The target is a DUF7793 domain-containing protein from Gammaproteobacteria.

Target sequence: MEPLDTGKVSLCIEDGRYLHAVIYTNGELAEQDIKPVTDYLDRFTLPLPTLIVRKGRYAISIPVQIAMLQQTKRRLKAVAFLERDHKDVIMTRIAANTYFKDIPVKSFYDEEEAVNWLSQHFYQTPLLSDAQNSA

Starting antibody Fv, numbered sequentially along each chain: VH: EVQLQQSGAELVRAGSSVKMSCKASGYTFTDHAMNWVKQRPGQGLEWIGYIKPYDGSAKYNEKFKGKTTLTVDKSSSTAYMQLRSLTSEDSAVYFCARGDYVVLEGPMAYWGQGTTLTVSS VL: DISMTQGTSSLSARLGDRVTISCRASQDISKYLNWYQQKPDGTVSLLIYYASKLHSGVPSRFSGSGSGTDYSLTISTLEQEDIATYFCQQGNKTPATFGGGTKLEIK

Computed backbone of the complex, before any changes:
């Protein structure tokens, strides 16, 4: 399955088990950014265990926050955030109490620890066939 | 063992509607999309659409929009397909089929036995 | 829509022959190509997925190959039970589409 890169966010399936999302923009996630991401996620029958890696310093517009509040439970199973500093952790705390309030959310500074925690939410059924062969 | 048991053959008048079923067993029903496929006698296969039992959402081949409604009953692990405004062009064998993976574009690994629909004038 | 063309609608071969069935897509499908077998009784089963991967329980005499727009299914040594119609199907882009089928018969 081809990765998605919107110019602000990159998405791929890692190890056939979880969504690996990198947010690399230093700008704003805006309303026009919603559809490409939801189209990608809508290719799956189940909500995805997700690792979010923060590379940029970004803002989330009100329309995007509303869309995530309404749609997260249908598309995301659990979210591990890979954080850089305390500012990131604050942003995660806000997300966990607002637009991700209905799913498990946790902060990590170490990717292996993040993936290990996320593995508690993996499905037995692989997300993709031959994910390692497709990477 | 994964099994998809489809409802029996139907003989129906043109202009009416029919609803056929596909009962799933041997797996967690909500983990996989259910696809529907049409085969006219002696002809190839046409994909009608799929339904996600997890949230009840469906996607249709544009050719079958307006003709077809897909639904599920999670409590009975059963998928349904309704065809309306039947014509002779709807006479076919209809299959339900399930994928092996969470991704919808995965192969359809398990097929029901098919339901034969005959539309009479 | 991506159209799928199987070059031959019917193919006759002898027991023990090597048989190859071709399938062409109207555009690149990135190996998201599956092969199905429909027995004379109407039963449909998956043989090959992702162009070349054998589905569980499929005999090793079946193999698939190809990339881009051109794909093939090969039966290395034809057996009586292989009498069926074979369909290719692309899963790269919605709607999923099938080839017209290739009916395999014994000479």
């Amino acid at each position: 399955m081809e990765p998605l890169d919107t110019g602000k966010v990159s998405l791929c399936i890692e190890d056939g088990r979880y969504l690996h999302a990198v947010i690399y923009t230093n700008g704003e996630l805006a309303e026009q950014d919603i559809k490409p991401v939801t189209d990608y996620l809508d290719r799956f029958t189940l909500p995805l265990p997700t690792l979010i890696v923060r590379k940029g310093r970004y803002a989330i517009s009100i329309p995007v926050q509303i869309a995530m509040l309404q749609q997260t439970k249908r598309r995301l199973k659990a979210v591990a955030f890979l954080e850089r500093d305390h500012k990131d952790v604050i942003m995660t705390r806000i997300a966990a109490n607002t637009y991700f309030k209905d799913i498990p959310v946790k902060s990590f500074y170490d990717e292996e620890e993040a993936v290990n925690w996320l593995s508690q939410h993996f499905y037995q059924t692989p997300l993709l066939s031959d994910a390692q062969n497709s990477a | 063992e994964v099994q998809l048991q489809q409802s029996g053959a139907e003989l129906v008048r043109a202009g009416s509607s029919v609803k056929m079923s596909c009962k799933a067993s041997g797996y967690t029903f909500t983990d996989h999309a259910m696809n529907w496929v049409k085969q006219r006698p002696g002809q190839g296969l046409e994909w009608i659409g799929y339904i996600k039992p997890y949230d009840g959402s469906a996607k249709y081949n544009e050719k079958f929009k307006g003709k077809t409604t897909l639904t599920v009953d999670k409590s009975s692990s059963t998928a349904y397909m309704q065809l309306r405004s039947l014509t002779s062009e709807d006479s076919a064998v209809y299959f339900c089929a399930r994928g092996d993976y969470v991704v919808l574009e995965g192969p359809m690994a398990y097929w029901g036995q098919g339901t034969t629909l005959t539309v009479s004038s | 829509d991506i159209s799928m063309t199987q070059g031959t609608s019917s193919l006759s071969a002898r027991l023990g022959d090597r048989v190859t069935i071709s399938c062409r897509a109207s555009q690149d499908i990135s190996k998201y190509l599956n092969w199905y077998q429909q027995k004379p009784d109407g039963t449909v089963s998956l043989l090959i997925y992702y162009a070349s991967k054998l589905h569980s329980g499929v005999p090793s005499r079946f193999s698939g190959s190809g990339s881009g727009t051109d794909y093939s299914l090969t039966i290395s040594t034809l057996e009586q039970e292989d009498i069926a119609t074979y369909f290719c199907q692309q899963g790269n882009k919605t709607p999923a589409t099938f080839g017209g089928g290739t009916k395999l018969e014994i000479k």

All structures and binding outcomes here come from computed predictions, not measurements.

Q: Heavy-chain Leu104 lies against target Arg43, Phe44 and Thr45, sharing a backbone hydrogen bond with Arg43. Following Leu104Pro, how does predicted binding compare with the starting design, the first incumbent?

A: The variant is predicted to bind far worse, with no reliable placement on the target. Proline lacks an amide hydrogen and constrains the loop, probably disrupting the backbone pairing.

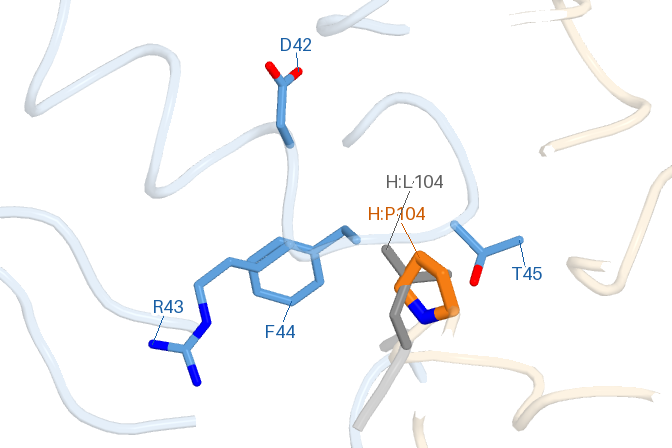
Heavy-chain Leu104Pro near target Arg43 and Phe44, with the old side chain gray, the new orange and target residues blue. Only one of the repeated predictions is pictured each time, with dashes for its possible hydrogen bonds; the text goes by what most predictions agree on, which may be fewer bonds.

Q: Heavy-chain Val102 nestles among target Phe44, Thr45, Leu46, Thr125 and Leu127; light-chain Ser52 makes no lasting contact. How does modelled affinity compare after Val102Ala and Ser52Asn?

A: It falls far short of the incumbent's, and no dependable complex emerges. Lost hydrophobic bulk at heavy-chain 102 is the likelier cause, though neither mutation is tested alone.

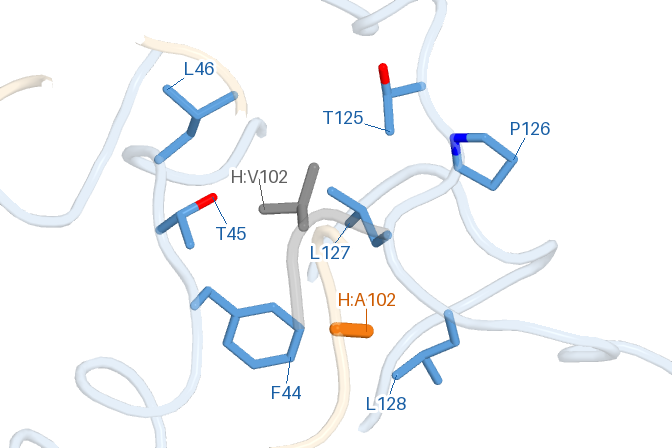
Heavy-chain Val102Ala, overlaid on the earlier pose, near target Leu46 and Leu127.

Q: Heavy-chain Tyr101 rests on target Pro126, Leu128 and Ser129; light-chain framework residue Tyr49 grazes target Ser129 and Asp130. Would Tyr101Phe and Tyr49Phe be worth keeping?

A: Yes, predicted binding improves, and both are carried forward. Heavy-chain Phe101 keeps the same partners, light-chain Phe49 grazes only target Ser129, and heavy-chain Glu105 stops packing against target Arg43. The hydroxyls seem dispensable, but the contacts do not explain the gain.

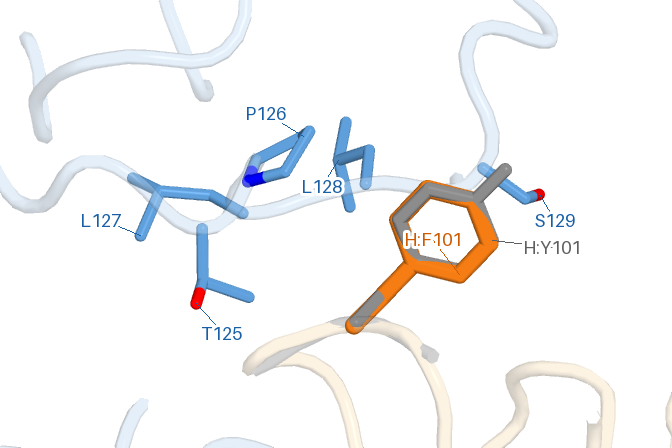
Heavy-chain Tyr101Phe beside target Pro126, Leu128 and Ser129.

Q: Light-chain Tyr50, in CDR-L2, touches target Ala131. Does Tyr50Trp undermine what the incumbent does well?

A: Yes, predicted binding weakens. Tryptophan finds no stable contact, and heavy-chain packing against target Leu46, Thr125 and Leu128 diminishes. The larger ring may fit poorly and unsettle neighboring loops.

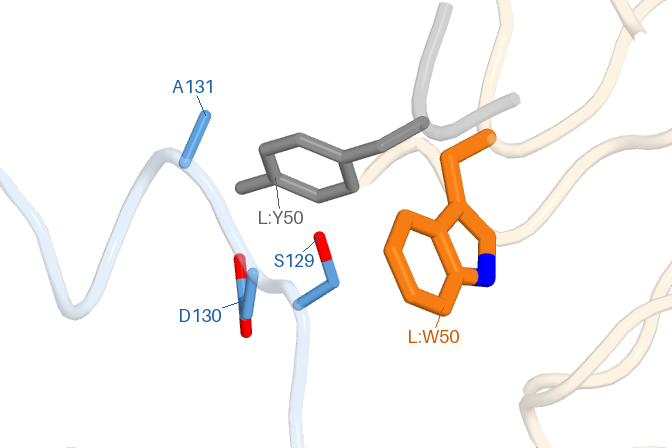
Light-chain Tyr50Trp near target Ser129, Asp130 and Ala131.

Q: Heavy-chain Leu104 covers target residues 43–45. How does the binder compare following Leu104Asn?

A: It is predicted to bind far worse, without a convincing pose. Asparagine may surrender leucine's packing without placing its polar group where it can compensate.

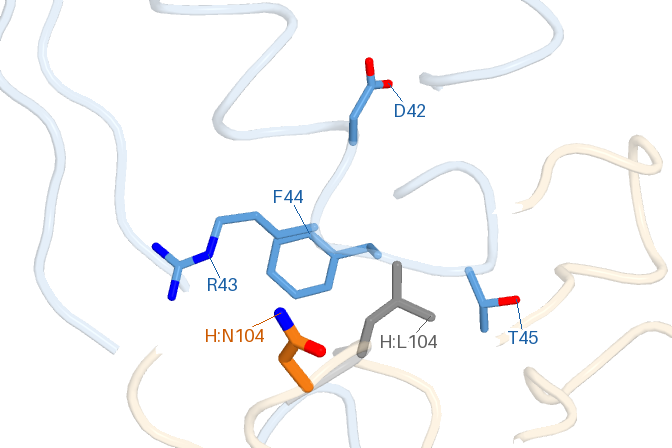
Heavy-chain Leu104Asn, overlaid on the earlier pose, near target Arg43 and Phe44.

Q: Heavy-chain Asp100, in CDR-H3, only brushes target Thr125. How does Asp100Tyr compare in expected affinity?

A: It falls far short of the incumbent, and its predicted placement is uncertain. A bulky ring here may distort the loop.

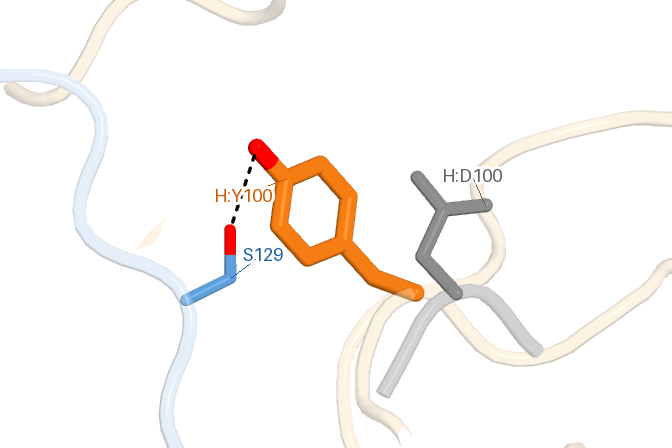
Heavy-chain Asp100Tyr near target Ser129.

Q: Heavy-chain His32 hydrogen-bonds to target Thr125, and heavy-chain Phe101 lies along target Pro126, Leu128 and Ser129. Would His32Asp and Phe101Glu be worth adopting?

A: No, predicted binding declines sharply, leaving no trustworthy pose. Carboxylates probably substitute poorly for these packed rings, though either mutation could be responsible.

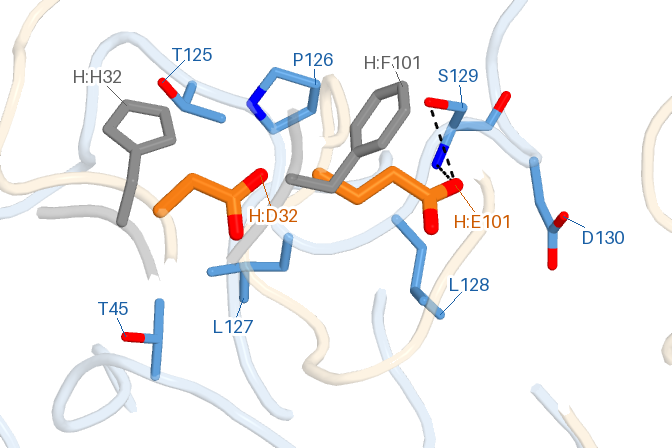
Heavy-chain His32Asp and Phe101Glu near target Thr125, Pro126 and Leu128.

Q: Heavy-chain Tyr54 covers target Leu46 and Pro47, while heavy-chain Leu104 meets target residues 43–45. Do Tyr54Lys and Leu104Tyr undermine the incumbent?

A: Yes, modelled binding suffers greatly, and no clear arrangement emerges. Lysine may suit the nonpolar patch poorly, tyrosine may crowd the backbone pairing, or both.

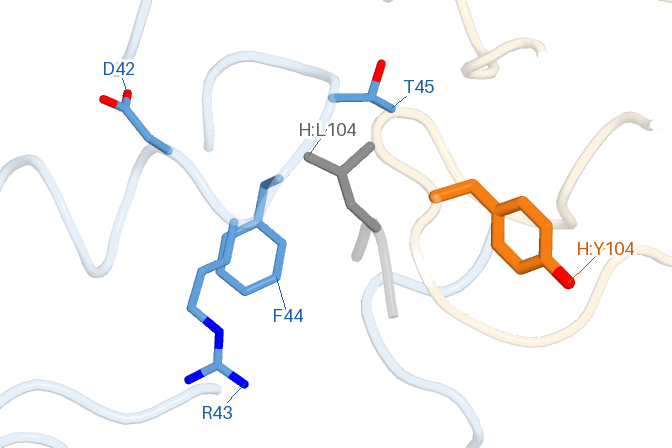
Heavy-chain Leu104Tyr, overlaid on the earlier pose, near target Arg43 and Phe44.

Q: Heavy-chain Val102 bridges two target segments, pairing with the backbones of Thr45 and Pro126. Following Val102Leu, how does the binder compare?

A: It is predicted to bind better and becomes the incumbent. Leucine keeps both backbone bonds, adds a hydrogen bond to target Thr45 and reaches target Tyr123, while giving up packing on target Phe44 and Thr45. Its longer side chain probably fills this hydrophobic space better.

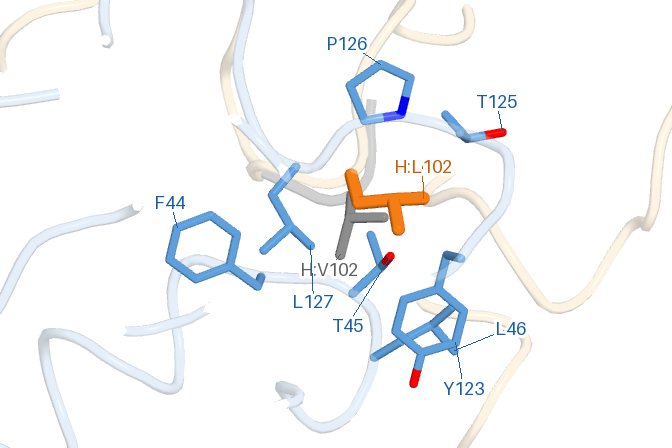
Heavy-chain Val102Leu among target Leu46, Tyr123 and Leu127.

Q: Heavy-chain Lys52 leans on target Thr45; light-chain Tyr32 touches target Met1 and hydrogen-bonds to its backbone. How does predicted affinity compare after Lys52Arg and Tyr32Trp?

A: It falls far below the incumbent's. Arginine bonds to the target's Thr45 backbone but approaches its Arg74; tryptophan touches target Met1 and Gln132 without the old hydrogen bond. Charge repulsion and that lost bond could each contribute.

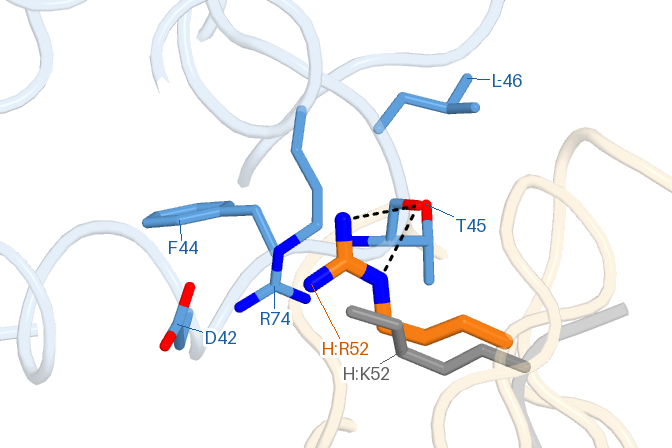
Heavy-chain Lys52Arg near target Thr45 and Arg74.

Q: Heavy-chain Ala33 skims target Thr45, which heavy-chain Leu104 also contacts. Would Ala33Tyr and Leu104Phe be worth keeping?

A: No, computed binding drops steeply, with no credible pose. Two added rings may overcrowd this part of the interface.

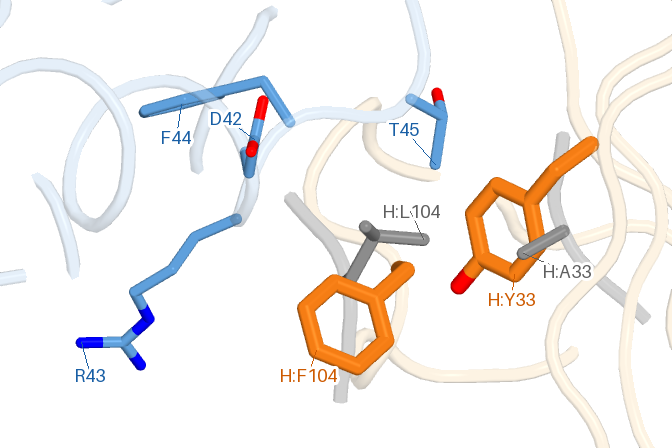
Heavy-chain Ala33Tyr and Leu104Phe near target Arg43 and Thr45.

Q: Heavy-chain Leu104 pairs with target Arg43, and light-chain Tyr32 with target Met1. Do Leu104Phe and Tyr32His undermine the incumbent?

A: Yes, predicted binding is far worse, and the pose is unresolved. Every variant with an aromatic at heavy-chain 104 has fared badly, suggesting crowding, although each carries a second mutation.

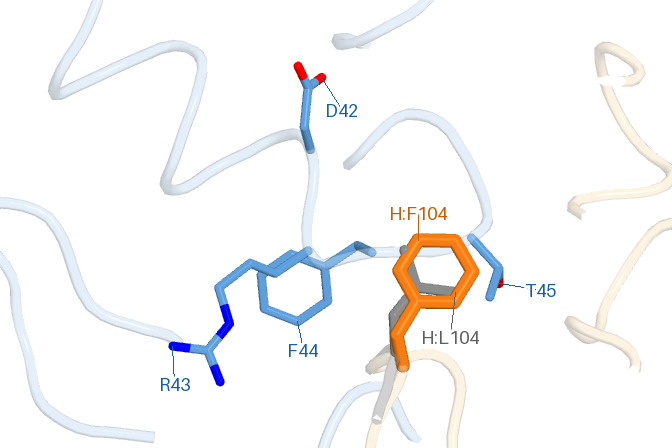
Heavy-chain Leu104Phe beside target Arg43, Phe44 and Thr45.

Q: Heavy-chain Lys52, in CDR-H2, rests against target Thr45. How does the binder compare following Lys52Gln?

A: It is predicted to bind far worse and cannot be reliably placed. Lysine's reach and charge may suit the backbone carbonyls of target Asp42 and Phe44, its partners in the starting design.

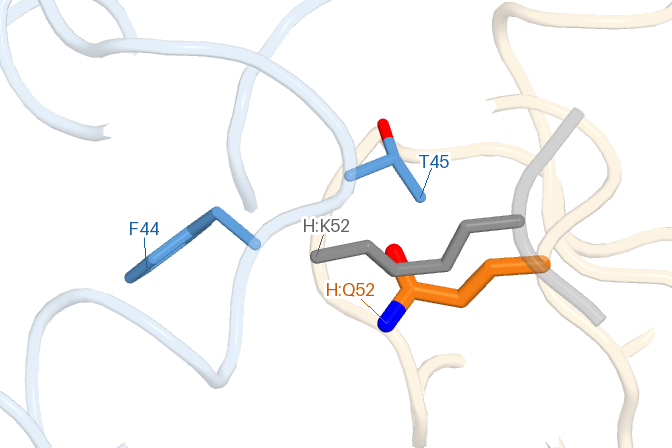
Heavy-chain Lys52Gln near target Phe44 and Thr45.

Q: Heavy-chain His32 now just grazes target Thr45 and Thr125; heavy-chain Leu102 sits among target Leu46, Tyr123, Thr125 and Leu127. How does modelled affinity compare after His32Tyr and Leu102Ala?

A: It falls far short of the incumbent's. Tyrosine touches target Thr125, while alanine keeps its backbone pairing but loses target Tyr123 and Thr125. Heavy-chain Val103 also loses its backbone bond to target Leu127. Alanine again seems too small, though its effect is not isolated.

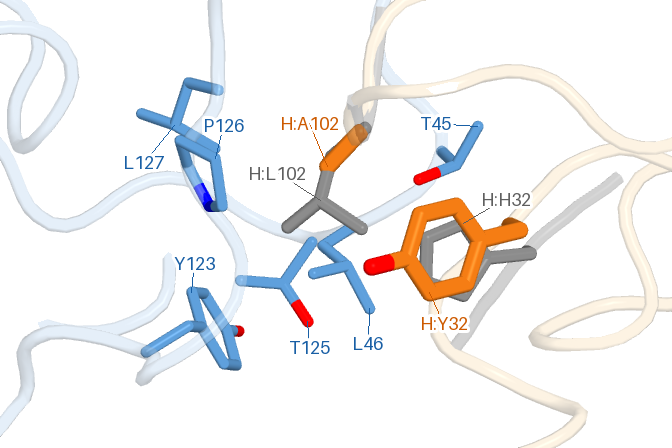
Heavy-chain His32Tyr and Leu102Ala near target Tyr123 and Thr125.

Q: Heavy-chain Ser57 has no consistent target partner, while heavy-chain Leu104 lies over target residues 43–45. Would Ser57Leu and Leu104Ser be worth adopting?

A: Yes, predicted binding improves, and both join the incumbent. Heavy-chain Leu57 reaches target Asp42, and heavy-chain Lys52 regains its bond to that residue's backbone. Heavy-chain Ser104 keeps the pairing with target Arg43 and adds another hydrogen bond to its backbone. These additions may outweigh the lost leucine packing, but neither mutation can be credited alone.

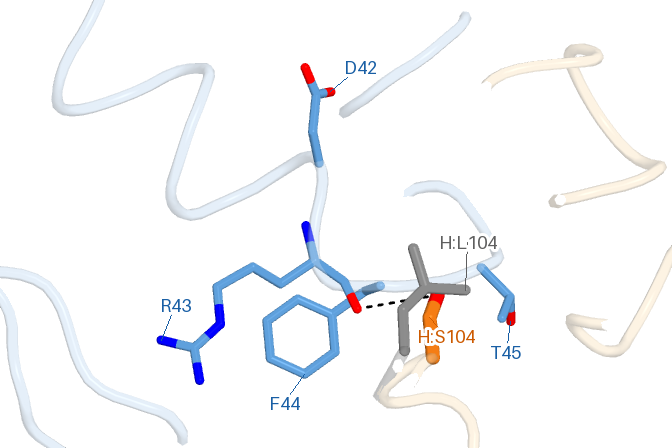
Heavy-chain Leu104Ser beside target Asp42 and Arg43.

Q: Heavy-chain Phe101 covers target Pro126, Leu128 and Ser129; light-chain Tyr32 now hydrogen-bonds to target Met1 and Asp130. Do Phe101Lys and Tyr32Phe undermine the incumbent?

A: Yes, predicted binding worsens. The pose shifts, taking lysine to target Thr45 and Leu46, while the new phenylalanine touches target Met1 and Glu2 without either hydrogen bond. Losing the heavy-chain ring, the light-chain hydroxyl or both may loosen the earlier alignment.

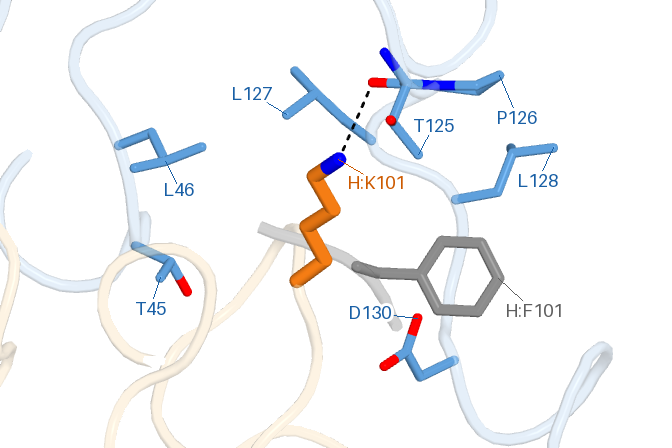
Heavy-chain Phe101Lys with target Thr45, Leu46, Pro126 and Leu128.

Q: Heavy-chain Asp100 makes only glancing contact with target Thr125. Following Asp100Asn, how does the binder compare?

A: It is predicted to bind better, and the mutation is kept. Asparagine still only brushes target Thr125, but heavy-chain Leu102 gains a backbone bond with target Leu127. Removing the charge while preserving size may help the loop settle.

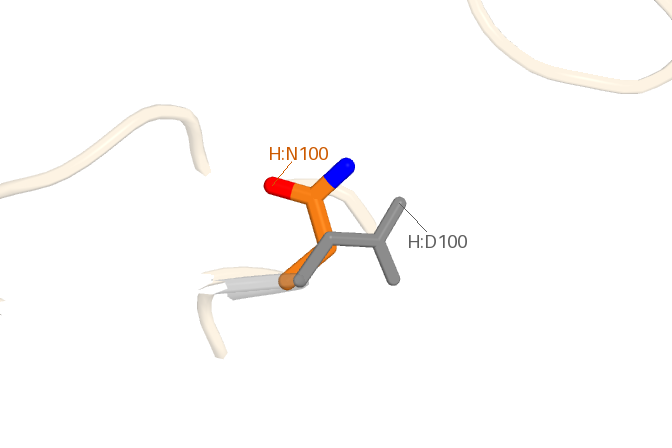
Close-up of heavy-chain Asp100Asn.

This last variant is the best overall, with a confidently modelled interface and far better predicted binding than the start. It carries heavy-chain Ser57Leu, Asp100Asn, Tyr101Phe, Val102Leu and Leu104Ser, plus light-chain Tyr49Phe.

Final sequence: VH: EVQLQQSGAELVRAGSSVKMSCKASGYTFTDHAMNWVKQRPGQGLEWIGYIKPYDGLAKYNEKFKGKTTLTVDKSSSTAYMQLRSLTSEDSAVYFCARGNFLVSEGPMAYWGQGTTLTVSS VL: DISMTQGTSSLSARLGDRVTISCRASQDISKYLNWYQQKPDGTVSLLIFYASKLHSGVPSRFSGSGSGTDYSLTISTLEQEDIATYFCQQGNKTPATFGGGTKLEIK

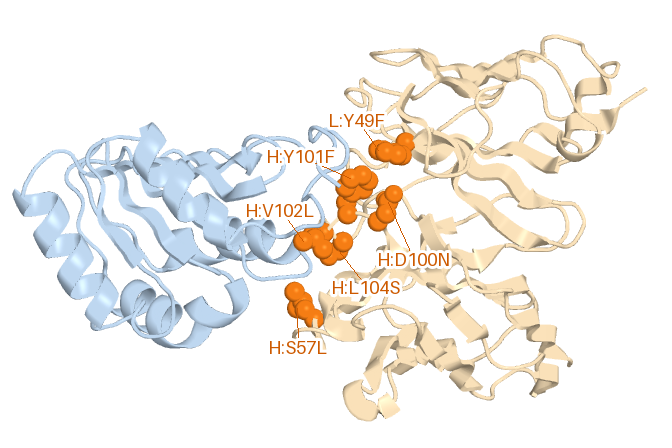
The final complex, with the target pale blue, the binder pale orange and mutated side chains as orange spheres.

The predictions favor a CDR-H3 whose backbone pairs with two target segments, Arg43–Thr45 and Pro126–Leu127. On the heavy chain, they favor neutral asparagine at 100, phenylalanine at 101 and leucine at 102, with Val103 retained. Small, polar serine suits 104, at least alongside leucine at 57. Supporting contacts come from heavy-chain Lys52 on the target backbone, heavy-chain Tyr54 on target Leu46 and Pro47, heavy-chain Asp55 opposite target Arg74, and light-chain Tyr32 bonding to target Met1 and Asp130.

The predictions disfavor heavy-chain proline or asparagine at 104, tyrosine at 100 and glutamine at 52, as well as light-chain tryptophan at 50. Paired mutations also argue, less firmly, against heavy-chain aromatics at 104, alanine at 102, charge at 101 and arginine at 52, and against replacing light-chain Tyr32.